Mutational analysis of an antibody Fv modelled against an HPF/RaiA family protein

The target is a ribosome-associated protein of the HPF/RaiA family from Planctomycetota, and the sequence used may represent a single domain.

Target sequence: MKLLVVGEKMRVRESLHDFVTRRLYFALGRFASQIERVTARVGDMNGPRGGVDKQCRIEVKLRGLETVVREARADDLEEAASRAAERVERGVARAVERSRHKRRRPGVSMAGPREPAMNGKEPKESNASALDSAES

The binder is an antibody Fv with this starting sequence: VH: QVQLQQSGAELVKPGASVKLSCKASGYDIEMAFIQWVKQRPGQGLEWIGEIFAAHDIINYNQKFKGKATLTVDTSSSTAYMQLSSLTSEDSAVYYCANLDSGRGYWGQGTTLTVSS VL: DVVMTQTPLSLPVSLGDQASISCRSSQSLLLSSGTSFLHWYLQKPGQSPKLLIYKASNRASGVPDRFSGSGSGTDFTLKISRVEAEDLGVYFCSQNKSPPFTFGGGTKLEIK

In silico complex, binder last:
Amino acid sequence: MKLLVVGEKMRVRESLHDFVTRRLYFALGRFASQIERVTARVGDMNGPRGGVDKQCRIEVKLRGLETVVREARADDLEEAASRAAERVERGVARAVERSRHKRRRPGVSMAGPREPAMNGKEPKESNASALDSAES
Amino acid sequence: QVQLQQSGAELVKPGASVKLSCKASGYDIEMAFIQWVKQRPGQGLEWIGEIFAAHDIINYNQKFKGKATLTVDTSSSTAYMQLSSLTSEDSAVYYCANLDSGRGYWGQGTTLTVSS
Amino acid sequence: DVVMTQTPLSLPVSLGDQASISCRSSQSLLLSSGTSFLHWYLQKPGQSPKLLIYKASNRASGVPDRFSGSGSGTDFTLKISRVEAEDLGVYFCSQNKSPPFTFGGGTKLEIK
């Protein structure tokens, strides 16, 4: 899978690039055969006004399936990226599982960035579905 | 499936260099973190460093800077670790691994013996 | 560097016993997302390590439910509810929050 890390109104330093790449690989590496491209966009939502919120938005283009887009906010970029990566992992796991062992659905029209900004955590969601659905 | 196949045991003299190999199958080796880990009997595990060729990432544990050199040959899907200026303290089992995938793939290990 | 301290170093048990292994890190492994980047491996005699538990509490594929991980931040525990002969070997905790990645010193689970 191709990984791309892009700054929005900011430069992505080497340390941040490496951190985001590692988190995305940890989250999505097991789905590499189903993923065409991953794009992580990092930025400061308030710009120079004091940097209240950092944001990361991750778009995963799946081969032959709907694109999964998730985002998160936090006090720093590494936390925002880690949260977004966990959210998109769950979204990708569900999309892959649905396509392998369930009745096919025409693409749900809600596949997009309509996830509200979520301050809640979702760290407890397991990736067991992804582990069980891999078949060579 | 992802598999990491390492080169066979090595017996070398002090002061020499050796190049250990780790052949990956089941994925593009350039699109993954490949880590190297040292294990001496009774001393546990030491992370040597990592390489992610597609993103130009190479990180070394400070203890192994100057000792270890990590490379990847994408055409052969093989990662390499060169160890230089060998001493008896370099005698160990060396693993290549993919520790960041959430599956924890390890090669079978290569035993290096440095003996005069 | 993050120092990983594992206790005990040796854990003699009878088959069927409960076993408990502790791992402490010198720095928090917790991100604000609530995830702790702490993993557990088992190395059986003559084998390479194999992943048991990732992110503190998630069992890897094929790992029996008698294995459980708990803890967050700096203090972590691996439990085996009923030790079987196949569980014998050396257990390691590890962290991959930031390089250099580090490992605990190991806990040898062995028969009394």

The site is mainly helical, spanning target residues H17 to F26 and E79 to E89, with L3 on a strand and M1 and R30 in loops. Binder residues carry the prefix H: or L: for the heavy or light chain and are numbered sequentially along each chain, not by an antibody scheme. Unprefixed residues belong to the target. All structures and outcomes below are computed, and none has been measured. The starting Fv, which cannot be placed reliably on the target, is the initial running best.

1. H:N59V, in CDR-H2, is predicted to weaken complex formation. It exchanges a polar amide for a branched hydrophobic group, but neither version has a dependable binding mode, so no contact can explain the loss. The starting sequence remains the running best.

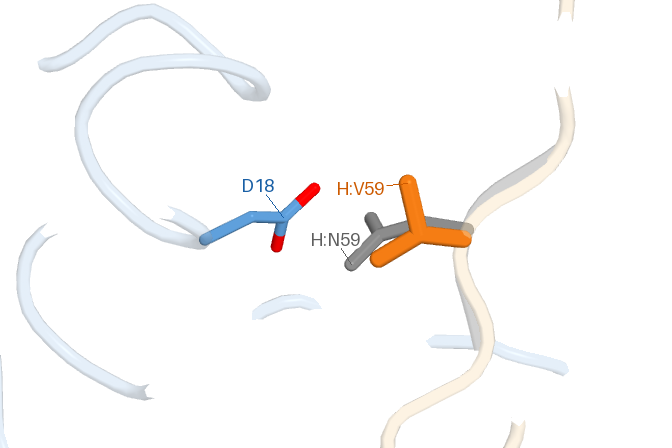
H:N59V near target D18, with the old binder laid onto the new pose; in the close-ups the old side chain is gray, the new one orange and target residues blue. Here and below, any dashes link polar atoms that lie close in one sampled model; the text follows the consensus of the predictions, so the two can differ.

2. After L:L31Q, the binder is expected to bind far more tightly. With leucine at this CDR-L1 position the complex is poorly defined, whereas with glutamine it settles into a pose in which L:Q31 hydrogen-bonds to R23 and E79 and rests against S82. A longer side chain with a polar tip plausibly suits this charged surface better than a purely hydrocarbon one. The design becomes the running best.

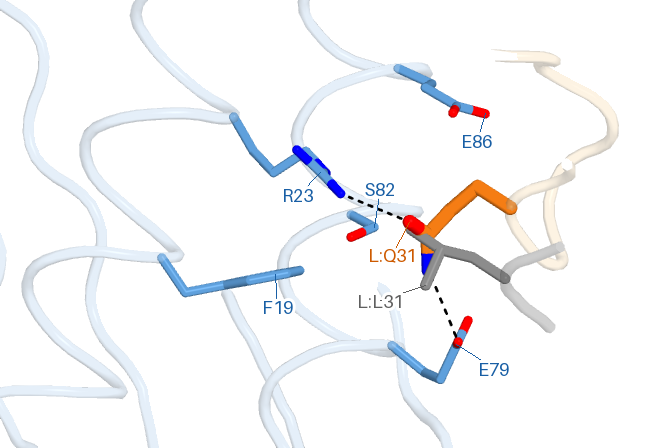
L:L31Q with target F19, R23, E79, S82 and E86.

3. The modelled interaction of the H:H55S variant loses much of the strength of the running best. The CDR-H2 histidine lies against L3, H17 and T21, and hydrogen-bonds to H17, T21 and the backbone of L3. With serine, no reliable pose remains. Serine is probably too short to fill this space or reach the same partners, and the histidine is kept.

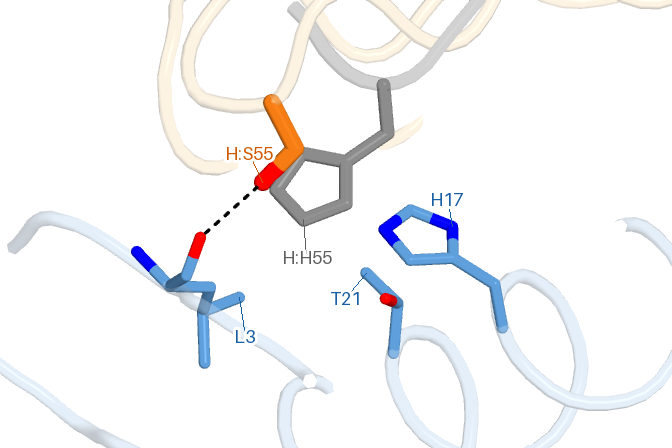
H:H55S with target L3, H17 and T21.

4. With H:G102E, the Fv is predicted to bind the target more tightly. Glycine at this CDR-H3 position only grazes F26, while glutamate packs against the ring and forms a salt bridge with R30. These additions appear to outweigh its proximity to the like-charged E89. The pose also shifts: H:M31 meets M1, H:I57 meets H17 and H:D100 packs on R22, while H:F52 leaves L3 and H:H55 gives up its packing on H17 and its hydrogen bond to T21. The gain may therefore extend beyond the new salt bridge. The mutation joins L:L31Q in the running best.

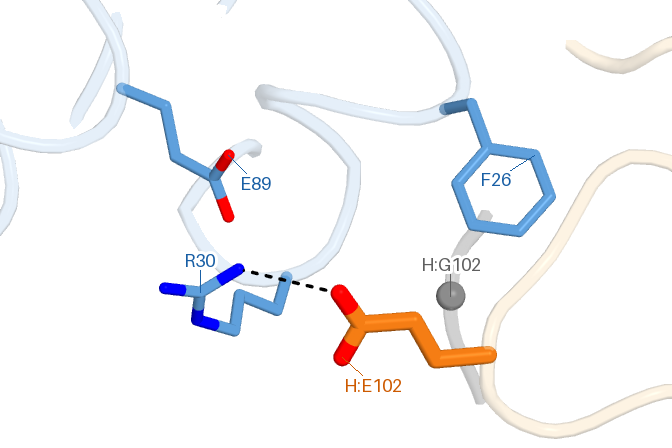
H:G102E with target F26, R30 and E89.

5. For H:S101E, the computed consequence is a large loss of binding. The CDR-H3 serine makes only marginal contact with F26. Glutamate packs on that ring and forms a salt bridge with R23, which looks favorable in isolation. However, the binder moves, breaking the H:E102 salt bridge to R30 and separating H:F33 from Y25 and L:H39 from F26. A new backbone hydrogen bond from L:S33 to E79 does not compensate. The longer side chain seems to gain its contacts at the expense of others, and serine stays.

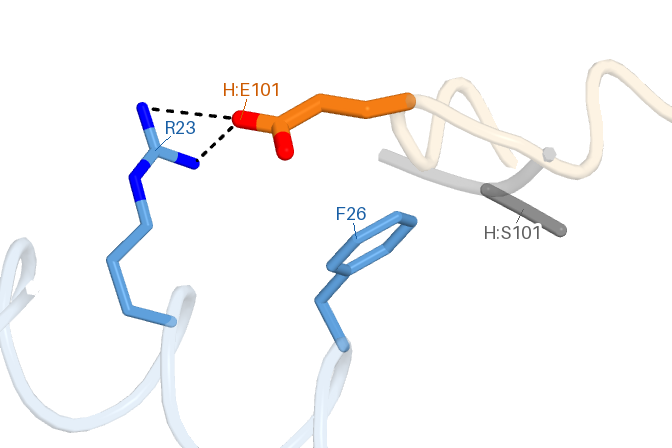
H:S101E with target R23 and F26, the old binder laid onto the new pose.

6. After L:F101N, the binder likely binds much more loosely. The CDR-L3 phenylalanine packs against R22, whereas asparagine finds no stable partner on the target. The shifted pose brings H:F52 onto L3 and pairs L:K55 with E89, without making up the difference. An aromatic face is a good partner for the long chain and flat, charged head of arginine, and its removal probably accounts for the loss. The mutation is not retained.

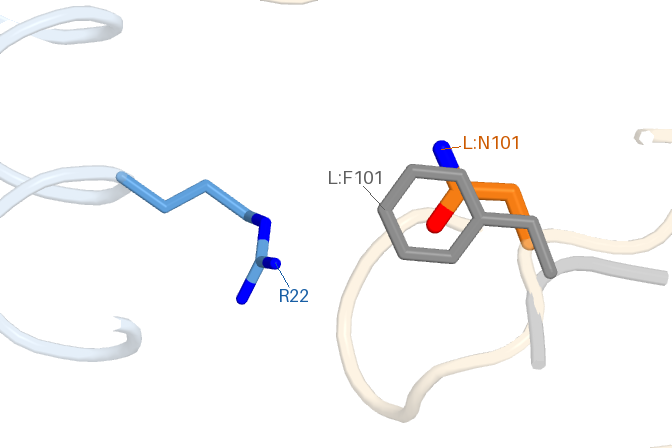
L:F101N with target R22.

7. The interaction made by the L:F37W variant gains predicted strength over the running best. Phenylalanine at this CDR-L1 position packs on R23, and tryptophan keeps that contact while also reaching F26. Its larger ring system likely helps by spanning both residues, which lie about one helical turn apart. As the pose adjusts, H:N59 gains a hydrogen bond to D18 and H:A32 draws back from Y25. The running best now carries L:L31Q + H:G102E + L:F37W.

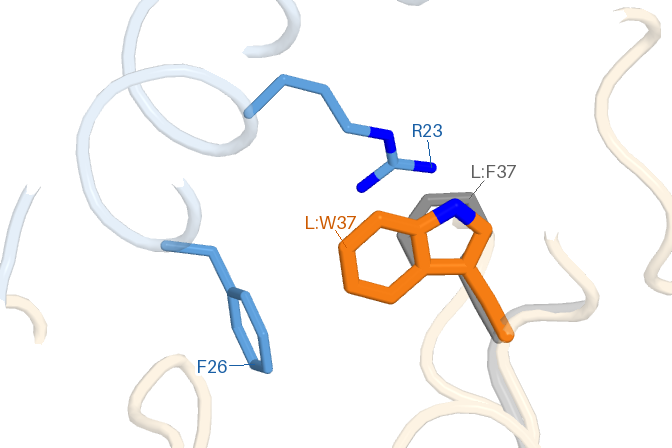
L:F37W with target R23 and F26.

8. With L:S33V, the Fv is expected to bind much like the running best. The CDR-L1 serine hydrogen-bonds to E86, while valine only brushes E79, R83 and E86. The adjacent L:S32 gains a hydrogen bond to E86 and loses one to E79, and packing appears between L:Q31 and F19 and between H:A32 and Y25. These adjustments may offset the missing hydroxyl. The running best is unchanged.

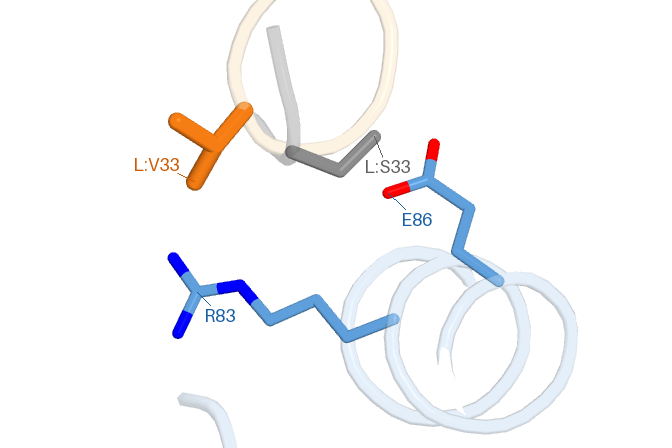
L:S33V with target R83 and E86.

9. L:Q31Y makes no clear difference to modelled complex formation. In the running best, glutamine hydrogen-bonds to E79 and packs on E79 and S82. Tyrosine loses the bond but extends the packing to F19 and E78, apparently an even trade. That hydrogen bond is thus replaceable, and what both residues offer over the original leucine may be greater reach with a polar end. Glutamine is kept.

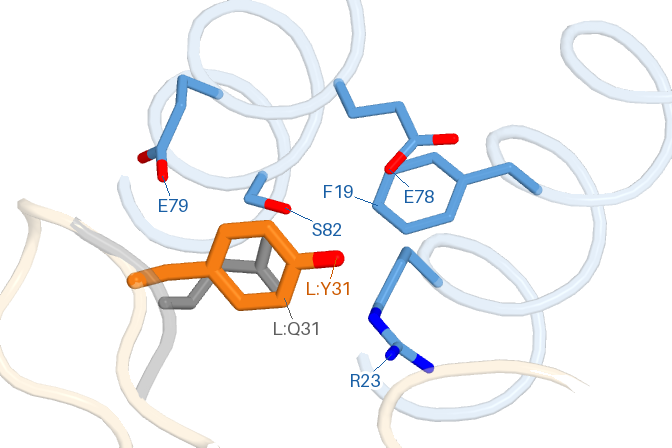
L:Q31Y with target F19, R23, E78, E79 and S82.

10. After L:Y54L, the binder likely binds as before. This framework residue packs against F26 as either tyrosine or leucine, which suggests that hydrophobic contact is enough here and that neither the ring nor the hydroxyl is essential. The running best keeps its tyrosine.

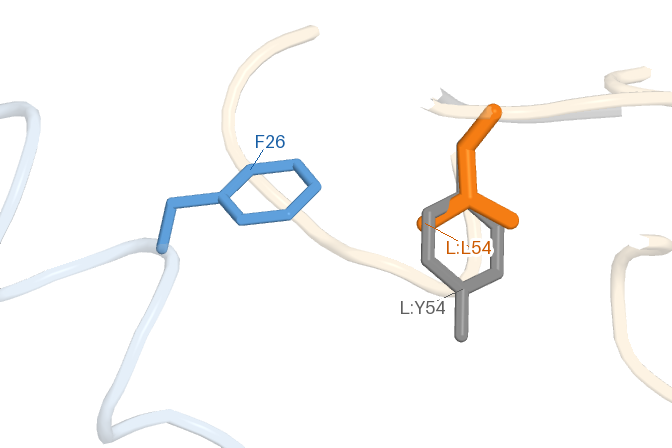
L:Y54L with target F26.

11. The interaction of the H:S101K variant is computed to be far weaker than that of the running best. Where serine scarcely reaches F26, lysine packs on it and forms a salt bridge with E89, but also approaches the like-charged R30. In the displaced pose, H:D100 loses both its packing and its salt bridge with R22, and H:E102 trades packing on F26 for packing on R30. Since glutamate also fares badly here, the likelier problem is size rather than the sign of the charge: both long residues disturb their CDR-H3 neighbors. Serine again stays.

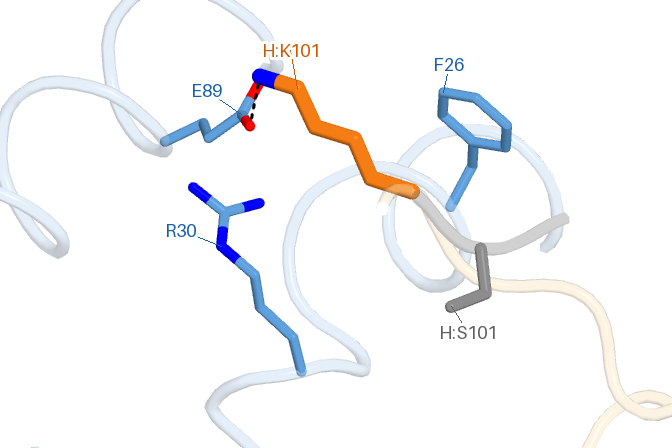
H:S101K with target F26, R30 and E89, the old binder laid onto the new pose.

12. With H:A32F, predicted binding stays about level with the running best. The CDR-H1 alanine lies at the edge of Y25, and phenylalanine makes no lasting target contact despite its size. The pose shifts, so that Y25 loses its packing with H:F33 and H:D100 and its hydrogen bond with H:N98, while gaining both kinds of contact with H:H55. Y25 seems able to change partners at little cost. The mutation is not carried forward.

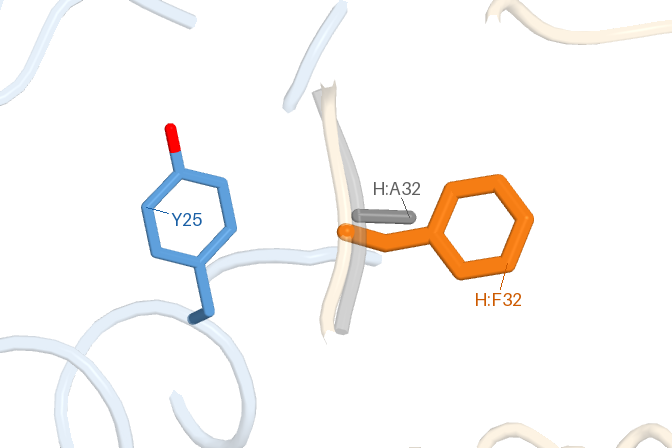
H:A32F with target Y25.

13. L:W37M brings a large predicted loss in complex formation. Tryptophan covers R23 and F26, whereas the methionine variant cannot be positioned with confidence. Methionine is hydrophobic but narrow and flexible. The order of tryptophan, then phenylalanine, then methionine suggests that this position depends on a broad, rigid aromatic surface. Tryptophan is retained.

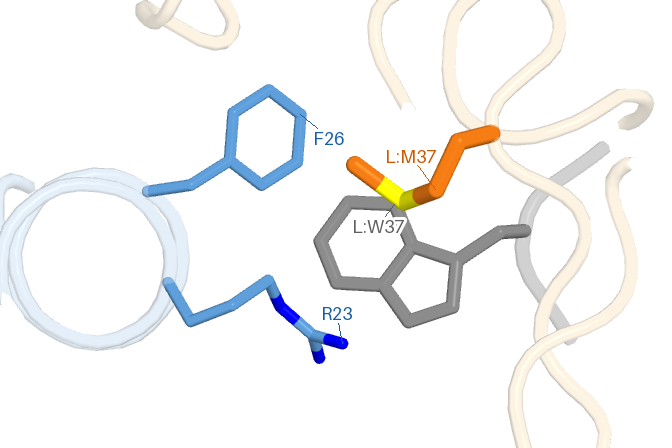
L:W37M with target R23 and F26.

14. After H:A32G, the binder is expected to bind about as well as before. Glycine gives up the slight contact of alanine with Y25, and the contacts of H:F33, H:N98 and H:D100 with Y25 again disappear, this time without replacement. The contacts do not explain the unchanged outcome, unless these particular ones contribute little. Alanine remains in the running best.

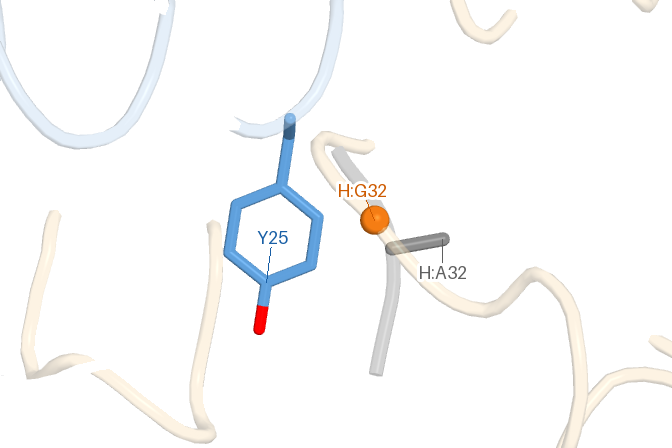
H:A32G with target Y25.

15. The modelled interaction of the H:D100Y variant loses strength against the running best. The CDR-H3 aspartate packs on R22 and Y25 and forms a salt bridge with R22. Tyrosine preserves the packing but cannot supply the charge, and new packing of L:S33 on R83 does not make up for it. The salt bridge is probably the main contribution of this position, and aspartate is kept.

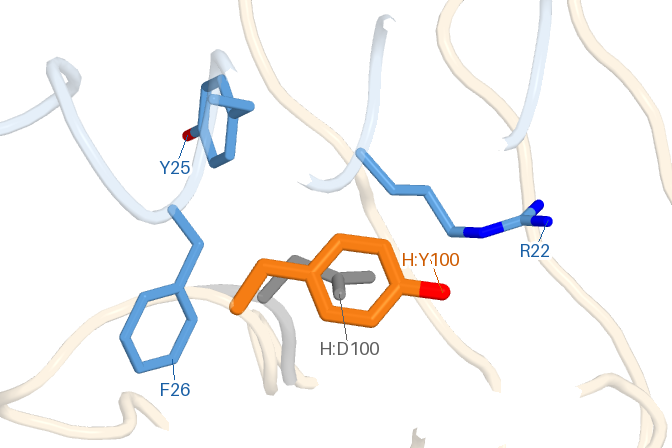
H:D100Y with target R22, Y25 and F26.

The best design overall is L:L31Q + H:G102E + L:F37W, which has a confidently modelled interface and is predicted to bind far better than the starting Fv.

Final sequence: VH: QVQLQQSGAELVKPGASVKLSCKASGYDIEMAFIQWVKQRPGQGLEWIGEIFAAHDIINYNQKFKGKATLTVDTSSSTAYMQLSSLTSEDSAVYYCANLDSERGYWGQGTTLTVSS VL: DVVMTQTPLSLPVSLGDQASISCRSSQSLLQSSGTSWLHWYLQKPGQSPKLLIYKASNRASGVPDRFSGSGSGTDFTLKISRVEAEDLGVYFCSQNKSPPFTFGGGTKLEIK

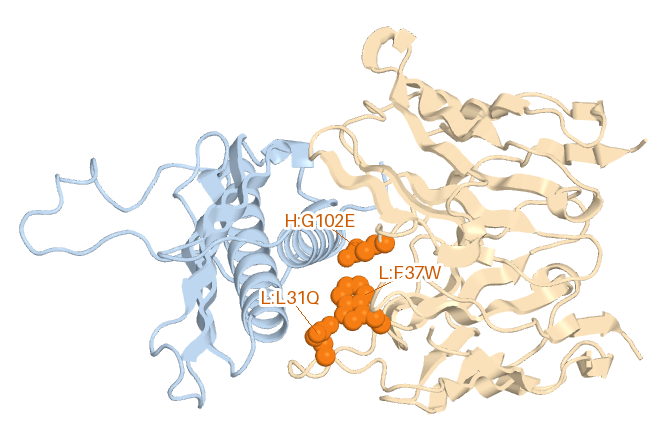
The whole final complex, with the target in pale blue, the binder in pale orange and side chains that differ from the start as orange spheres.

The predictions favor a binder that meets the target's R22, R23, F26 and R30 with aromatic and acidic side chains. R22 is best served by a ring at L:101 and a carboxylate at H:100, with H:E50 supplying a further salt bridge. R23 and F26 favor a broad aromatic at L:37, tryptophan being the best of those tried, and F26 and R30 favor glutamate at H:102. At the flanks, the models prefer histidine to serine at H:55, against L3 and T21, and glutamine or tyrosine to leucine at L:31, against E79 and S82.

H:32, L:33 and L:54 tolerate the substitutions tried, with no predicted gain. The models disfavor stripping the rings from L:37, L:101 or H:55, removing the charge at H:100, and placing a long charged residue at H:101, where a new salt bridge comes at the cost of established contacts.